# An antibody Fv against ThiS

On the thiamine biosynthesis protein ThiS from Burkholderiales, the antibody covered a patch of nonpolar strand residues and the neighboring loops, which carried aromatic, polar and charged side chains. All structures and binding effects described here were computed, not measured.

Target: MRVIVNQIAKEVSDGSTIDDVLLLIDAKPPFAVAINYEFVPKTRHAEEVLREGDEMEVISPVTGG

Starting Fv: VH: EVQLQESGTELVKPGASVKISCKASGYTFTLYNMHWVKQRPEQGLEWIGYINPYDGYTKYNEKFKVKATLTADQSSSTAYMQLNSLTSEDSAVYFCKRIEKPSSGGTYWGQGTTLTVSS VL: DIELTQSPSSLSASLGGKVTITCKASQDIIIFLGWYQHKPGKGPRLLIHYAGRLQPGIPSRFRGSGSGRDYSFSISNLEGGDIATYYCLQNYNSYTFGGGTKLEIK

This is the structural model for those sequences.
């Protein structure tokens, strides 16, 4: 299935979770995750199953300009 | 093109229950949480909770956890909010809403359902 | 639950002036804060999301900034059409609206 991660299309296996995609992109803490512009708490990353066309954002704290 | 159509205005007696509907169109219903918001003139806006229409997951504002029950029907693209044990404090306008896209200039709010609870 | 303390509760300002509204969260919400304009008889209108990202079609005289717990919103070059109540909203963990700021222009 296709998902959009930080505005880049990725092909992932059906049934992939947020944690699976975080591993795929080698995401480095600290970060926050939004699915379709809604925050998803860390405690749900292992359970939240992605759907075809989901837009996922991995947001790091702003380190300043 | 995104449209959220709420059920009509309700006049009910104290102690009753009401179920407000919000029919979504113009987008994939299961991709976005459906939020519910209470508005009273002197109280401003209060978030009630949301439902994820895909899996039925709900999250509630603690204040409304007993008062409100959120459900969704994927086949009709309709979200519902049931309010129980109504009192005059429940008289308000209730909105359903979806999160706005960052690239959009509009808001994704229903037209509002006015609930009046009177004896 | 995350609380938002929005200040001030009301403002009065002159045409062409500038106002600033603040919103303080009870915990770090990173940048998950939006600013809404609400006029009677209409649903709230999103002006700014992710603390400082201006929505399309919103004039650049509306500005937002902040991170962590402290956020601010300003309107420069005030116009009569800016008379409204303004709300911050956090959407980091659950959702919370600020108490609102009623703007009057004299």

H: and L: mark the binder's heavy and light chains, each numbered sequentially. Unprefixed residues belong to the target. Each step began from the incumbent, the best design so far.

## Step 1: H:Y32N, H:Y54R and L:Y92N

These tyrosines lay against N36, R51 and F39, respectively. With the swaps, the binder was predicted to bind about as strongly, and the starting design stayed. Both asparagines only grazed their partners, while H:R54 rested against the like-charged R51. The contacts did not explain this tolerance.

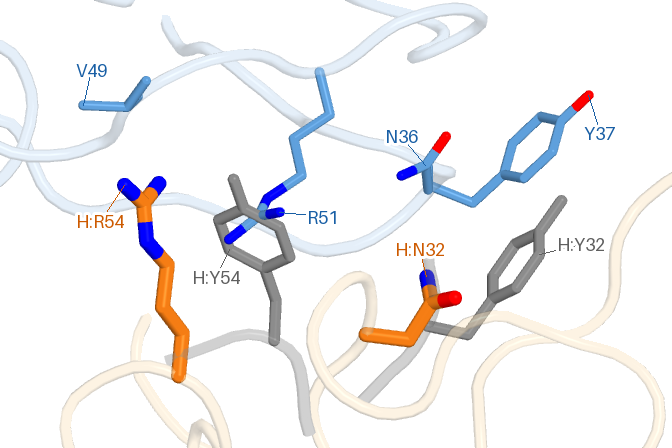
H:Y54R and H:Y32N near N36, Y37, V49 and R51, with old side chains gray, new ones orange and target residues blue. Here and below, any dashes link polar atoms that lie close in one sampled model; the text counts only contacts that most of the models share.

## Step 2: H:T30M and H:E100D

H:T30 made a backbone hydrogen bond to R51; H:E100 had no lasting contact. The computed outcome was positive for binding, and both swaps were kept. H:M30 preserved the bond, and the shorter H:D100 met Y37. Elsewhere, H:N33 and H:N52 bonded to R51 and L:L46 reached Y37, while H:Y32 left N36 and H:I99 left Y37. This rearrangement may have supplied the gain.

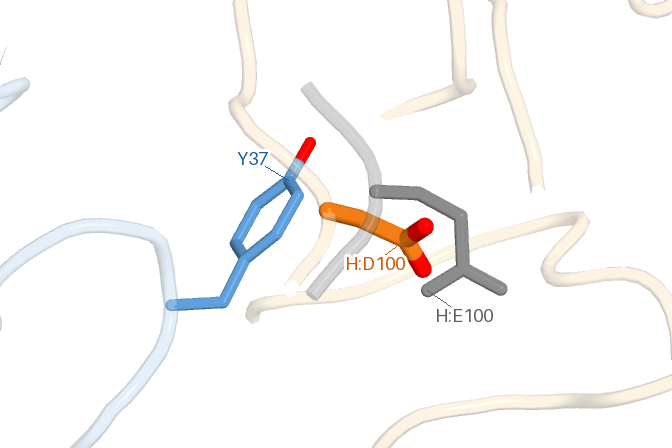
H:E100D beside Y37, with the old binder laid onto the new pose.

## Step 3: H:L31R and H:N52D

H:L31 touched R51 and E52, and H:N52 hydrogen-bonded to R51. Engagement was predicted to be impaired, so the incumbent stood. The variant could not be placed reliably on the target, leaving the cause unclear.

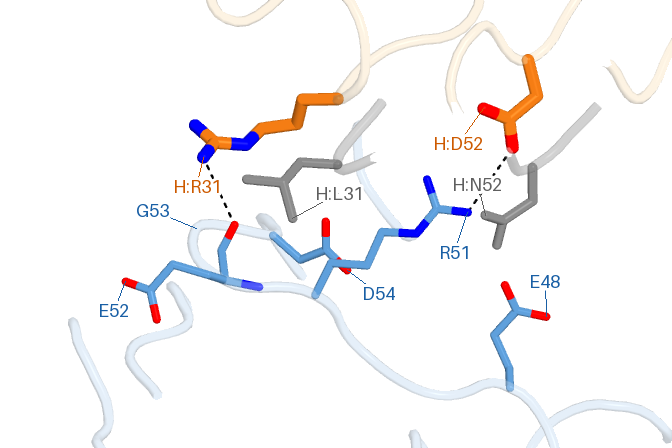
H:L31R and H:N52D near E48, R51, E52 and D54.

## Step 4: L:Y50F

L:Y50 lay against A34, Y37, E57 and I59 and hydrogen-bonded to the Y37 backbone. Carrying phenylalanine, the binder was predicted to bind better and became the incumbent. The ring kept its neighbors without the bond. Perhaps burying the hydroxyl had cost more than its bond repaid.

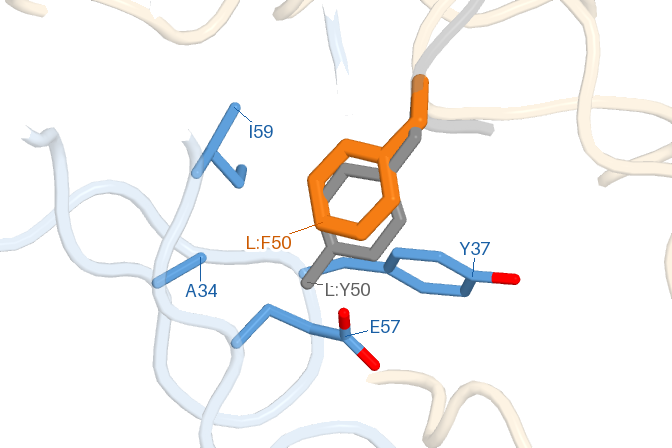
L:Y50F among A34, Y37, E57 and I59.

## Step 5: L:Y92D

L:Y92, in the third light-chain loop, rested on F39. With aspartate there, the binder was expected to bind far less strongly, and the swap was dropped. L:D92 scarcely reached F39. A short, charged side chain was probably a poor substitute against a nonpolar ring.

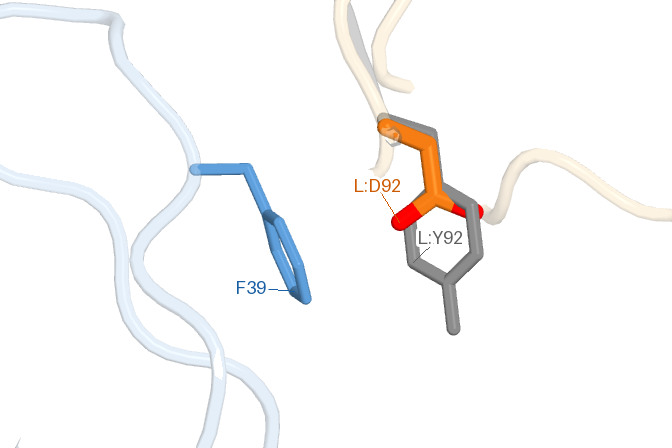
L:Y92D beside F39.

## Step 6: H:L31V, L:F50L and L:Y92N

H:L31 touched R51 and E52, L:F50 covered A34, Y37, E57 and I59, and L:Y92 met F39. The computed outcome was strongly negative, and the incumbent remained. H:V31 and L:N92 made only glancing contacts, while L:L50 lost A34 and E57. Reduced packing was a plausible cause, though no single swap could be blamed.

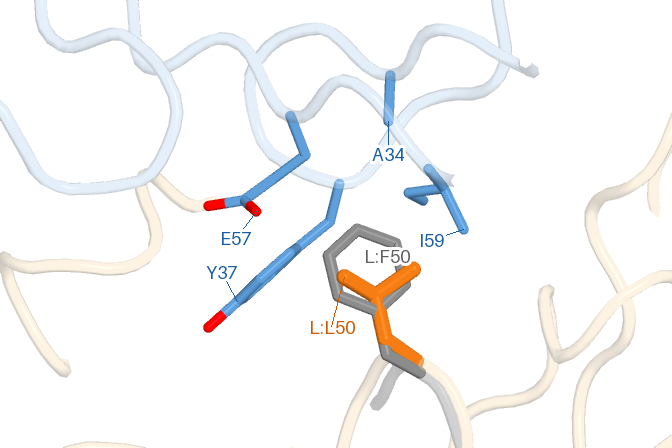
L:F50L among A34, Y37, E57 and I59.

## Step 7: L:F32P

L:F32, in the first light-chain loop, nestled among A32, A34, F39 and I59. Proline was predicted to impair engagement and was not kept. It held no stable contact, and a new one between L:I30 and P61 apparently could not make up for the missing ring.

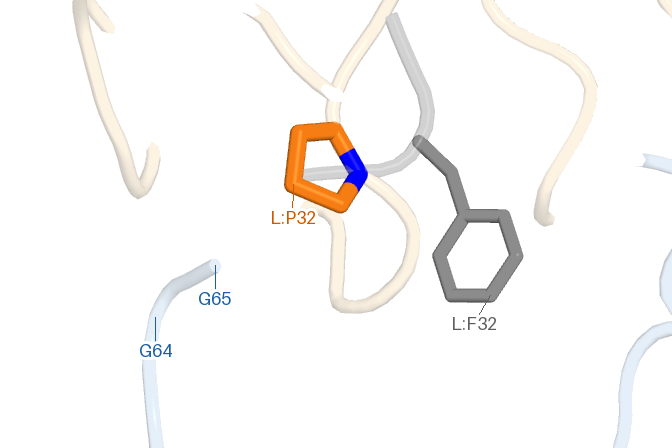
L:F32P with G64 and G65, the old binder laid onto the new pose.

## Step 8: H:H35K and L:Y92F

By now H:H35 only brushed E38, while L:Y92 still rested on F39. Carrying both swaps, the binder was modelled as binding better and replaced the incumbent. L:F92 stayed on F39, H:K35 had no steady partner, and H:K101 gained a salt bridge to D54, although H:N33 and H:Y50 left E38. The less polar ring may have suited F39, but its effect was not isolated.

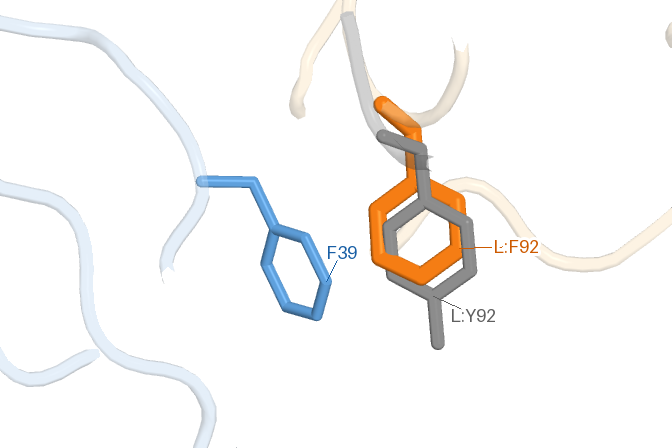
L:Y92F beside F39.

## Step 9: H:P102S and L:F92Q

H:P102, in the third heavy-chain loop, touched N36, Y37 and E55; L:F92 touched F39. So edited, the binder was predicted to bind less strongly and was set aside. H:S102 bonded to E55, but H:S103 lost its bonds there and L:Q92 hardly met F39. Polar groups seemingly could not replace the packing of the rings.

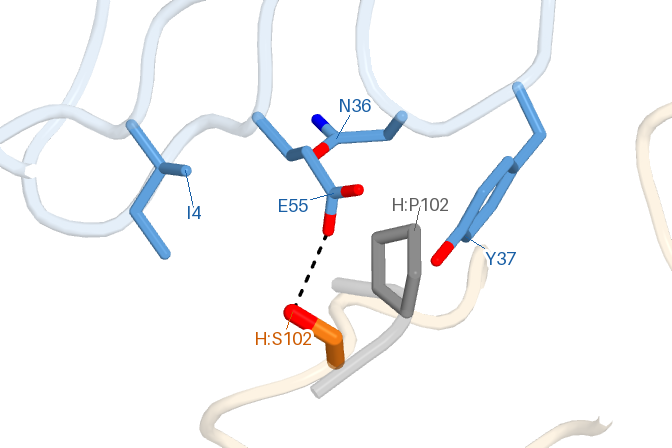
H:P102S near I4, N36, Y37 and E55.

## Step 10: H:N52G, L:I31T and L:F92Y

H:N52 bonded to R51, L:I31 lay on I59, and L:F92 lay on F39. Against the incumbent, the computed result was sharply negative, and nothing was kept. No dependable pose emerged, so contacts could not explain the loss.

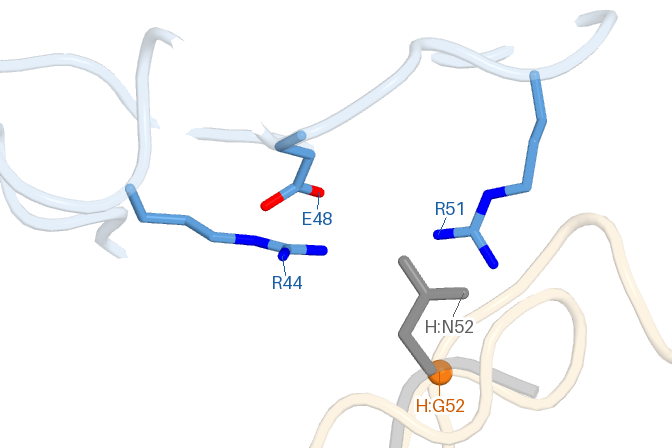
H:N52G near R44, E48 and R51, with the variant laid onto the earlier pose.

## Step 11: L:H49F and L:Y95K

The framework residue L:H49 touched Y37, and L:Y95 hydrogen-bonded to E38. With these swaps, engagement was expected to weaken, and the incumbent held. L:F49 still touched Y37 and L:K95 formed a salt bridge with E38, so the contacts offered no clear reason.

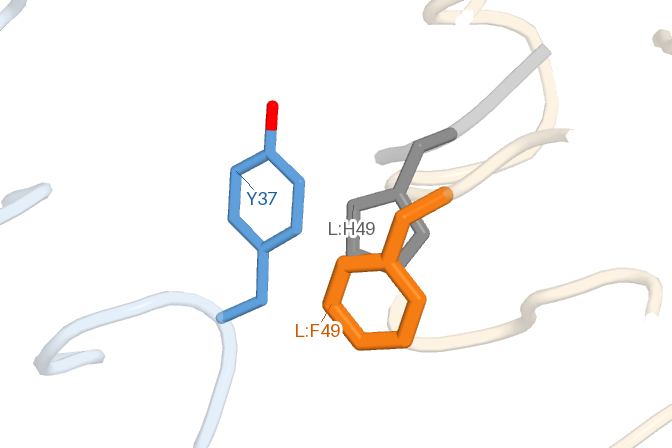
L:H49F beside Y37.

## Step 12: H:L31I, H:Y57F and L:R53S

H:L31 lay against R51 and H:Y57 against R44, while L:R53 touched Q7 and formed a salt bridge with E57. The variant was predicted to bind far worse and was discarded. H:I31 made a backbone bond to R51 and H:F57 stayed on R44, but L:S53 lost touch with the target. The missing salt bridge was a likely contributor.

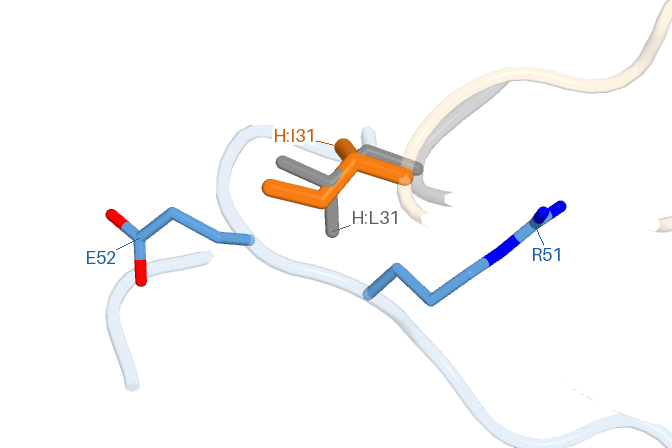
H:L31I beside R51 and E52.

## Step 13: H:K35H, H:I99Q and L:N93H

H:I99 rested on E38; H:K35 and L:N93 had no regular partners. With these swaps, the binder was predicted to bind more strongly, and all were carried forward. H:Q99 hydrogen-bonded to N36, E38 and R51, and both H:N33 and the restored H:H35 bonded to E38. L:H93 remained unengaged. An amide can both donate and accept hydrogen bonds, which plausibly suited this polar cluster, though the swaps were only assessed together.

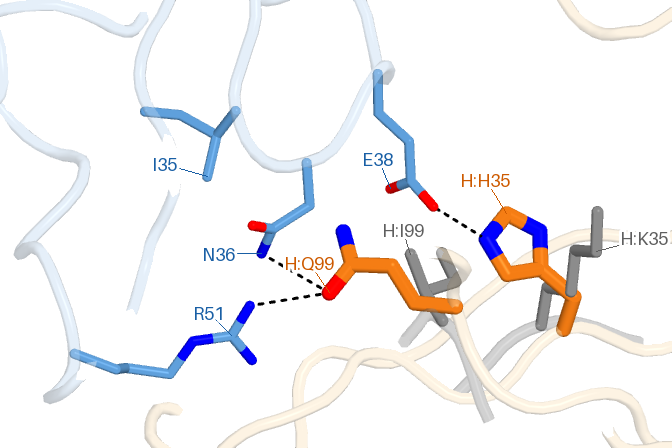
H:I99Q and H:K35H near I35, N36, E38 and R51.

## Step 14: H:Y57F and H:D100G

H:Y57 leaned on R44, and H:D100 skimmed N36 and Y37. The computed outcome was negative for binding, leaving the incumbent in place. H:F57 still met R44 and H:G100 grazed N36. These small changes explained little, although glycine may have loosened the loop.

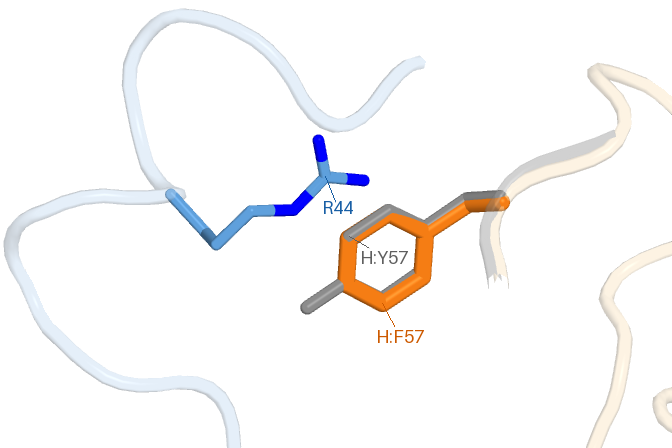
H:Y57F beside R44.

## Step 15: H:L31R and H:N52I

H:L31 touched E52, and H:N52 bonded to R51. Engagement was predicted to be greatly impaired, and the pair was rejected. H:R31 stayed against E52, but H:I52 merely brushed R44, E48 and R51. Trading a hydrogen bond for a nonpolar side chain among charged residues probably contributed.

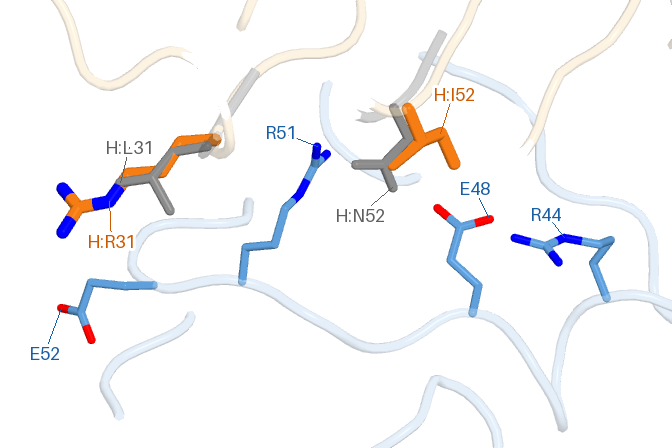
H:L31R and H:N52I near R44, E48, R51 and E52.

## The final design

The best design came from step 13 and was predicted to bind far better than the start. It carried H:T30M, H:I99Q, H:E100D, L:Y50F, L:Y92F and L:N93H.

Final Fv: VH: EVQLQESGTELVKPGASVKISCKASGYTFMLYNMHWVKQRPEQGLEWIGYINPYDGYTKYNEKFKVKATLTADQSSSTAYMQLNSLTSEDSAVYFCKRQDKPSSGGTYWGQGTTLTVSS VL: DIELTQSPSSLSASLGGKVTITCKASQDIIIFLGWYQHKPGKGPRLLIHFAGRLQPGIPSRFRGSGSGRDYSFSISNLEGGDIATYYCLQNFHSYTFGGGTKLEIK

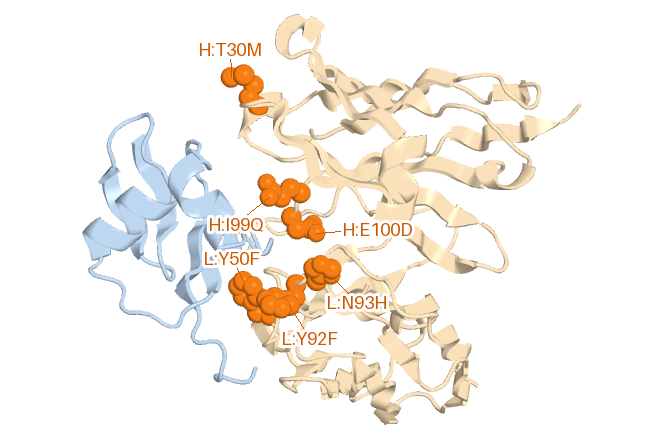
The final complex, with the target pale blue, the binder pale orange and side chains that differ from the start as orange spheres.

## What ThiS wanted from a binder

The predictions favored aromatic rings over the patch formed by A32, A34, Y37, F39 and I59, supplied by L:F32, L:F50 and L:F92, with L:R53 pairing with E57 alongside. Around N36, E38 and R51, they favored hydrogen-bonding side chains: H:N33, H:H35, H:N52 and H:Q99. H:P102 and H:S103 extended the interface to E55.

The clearest swaps to avoid, each predicted to weaken binding on its own, were L:F32P and L:Y92D. Designs that replaced H:L31, H:N52, H:P102, L:R53 or L:Y95 also fared worse, though always with other swaps present.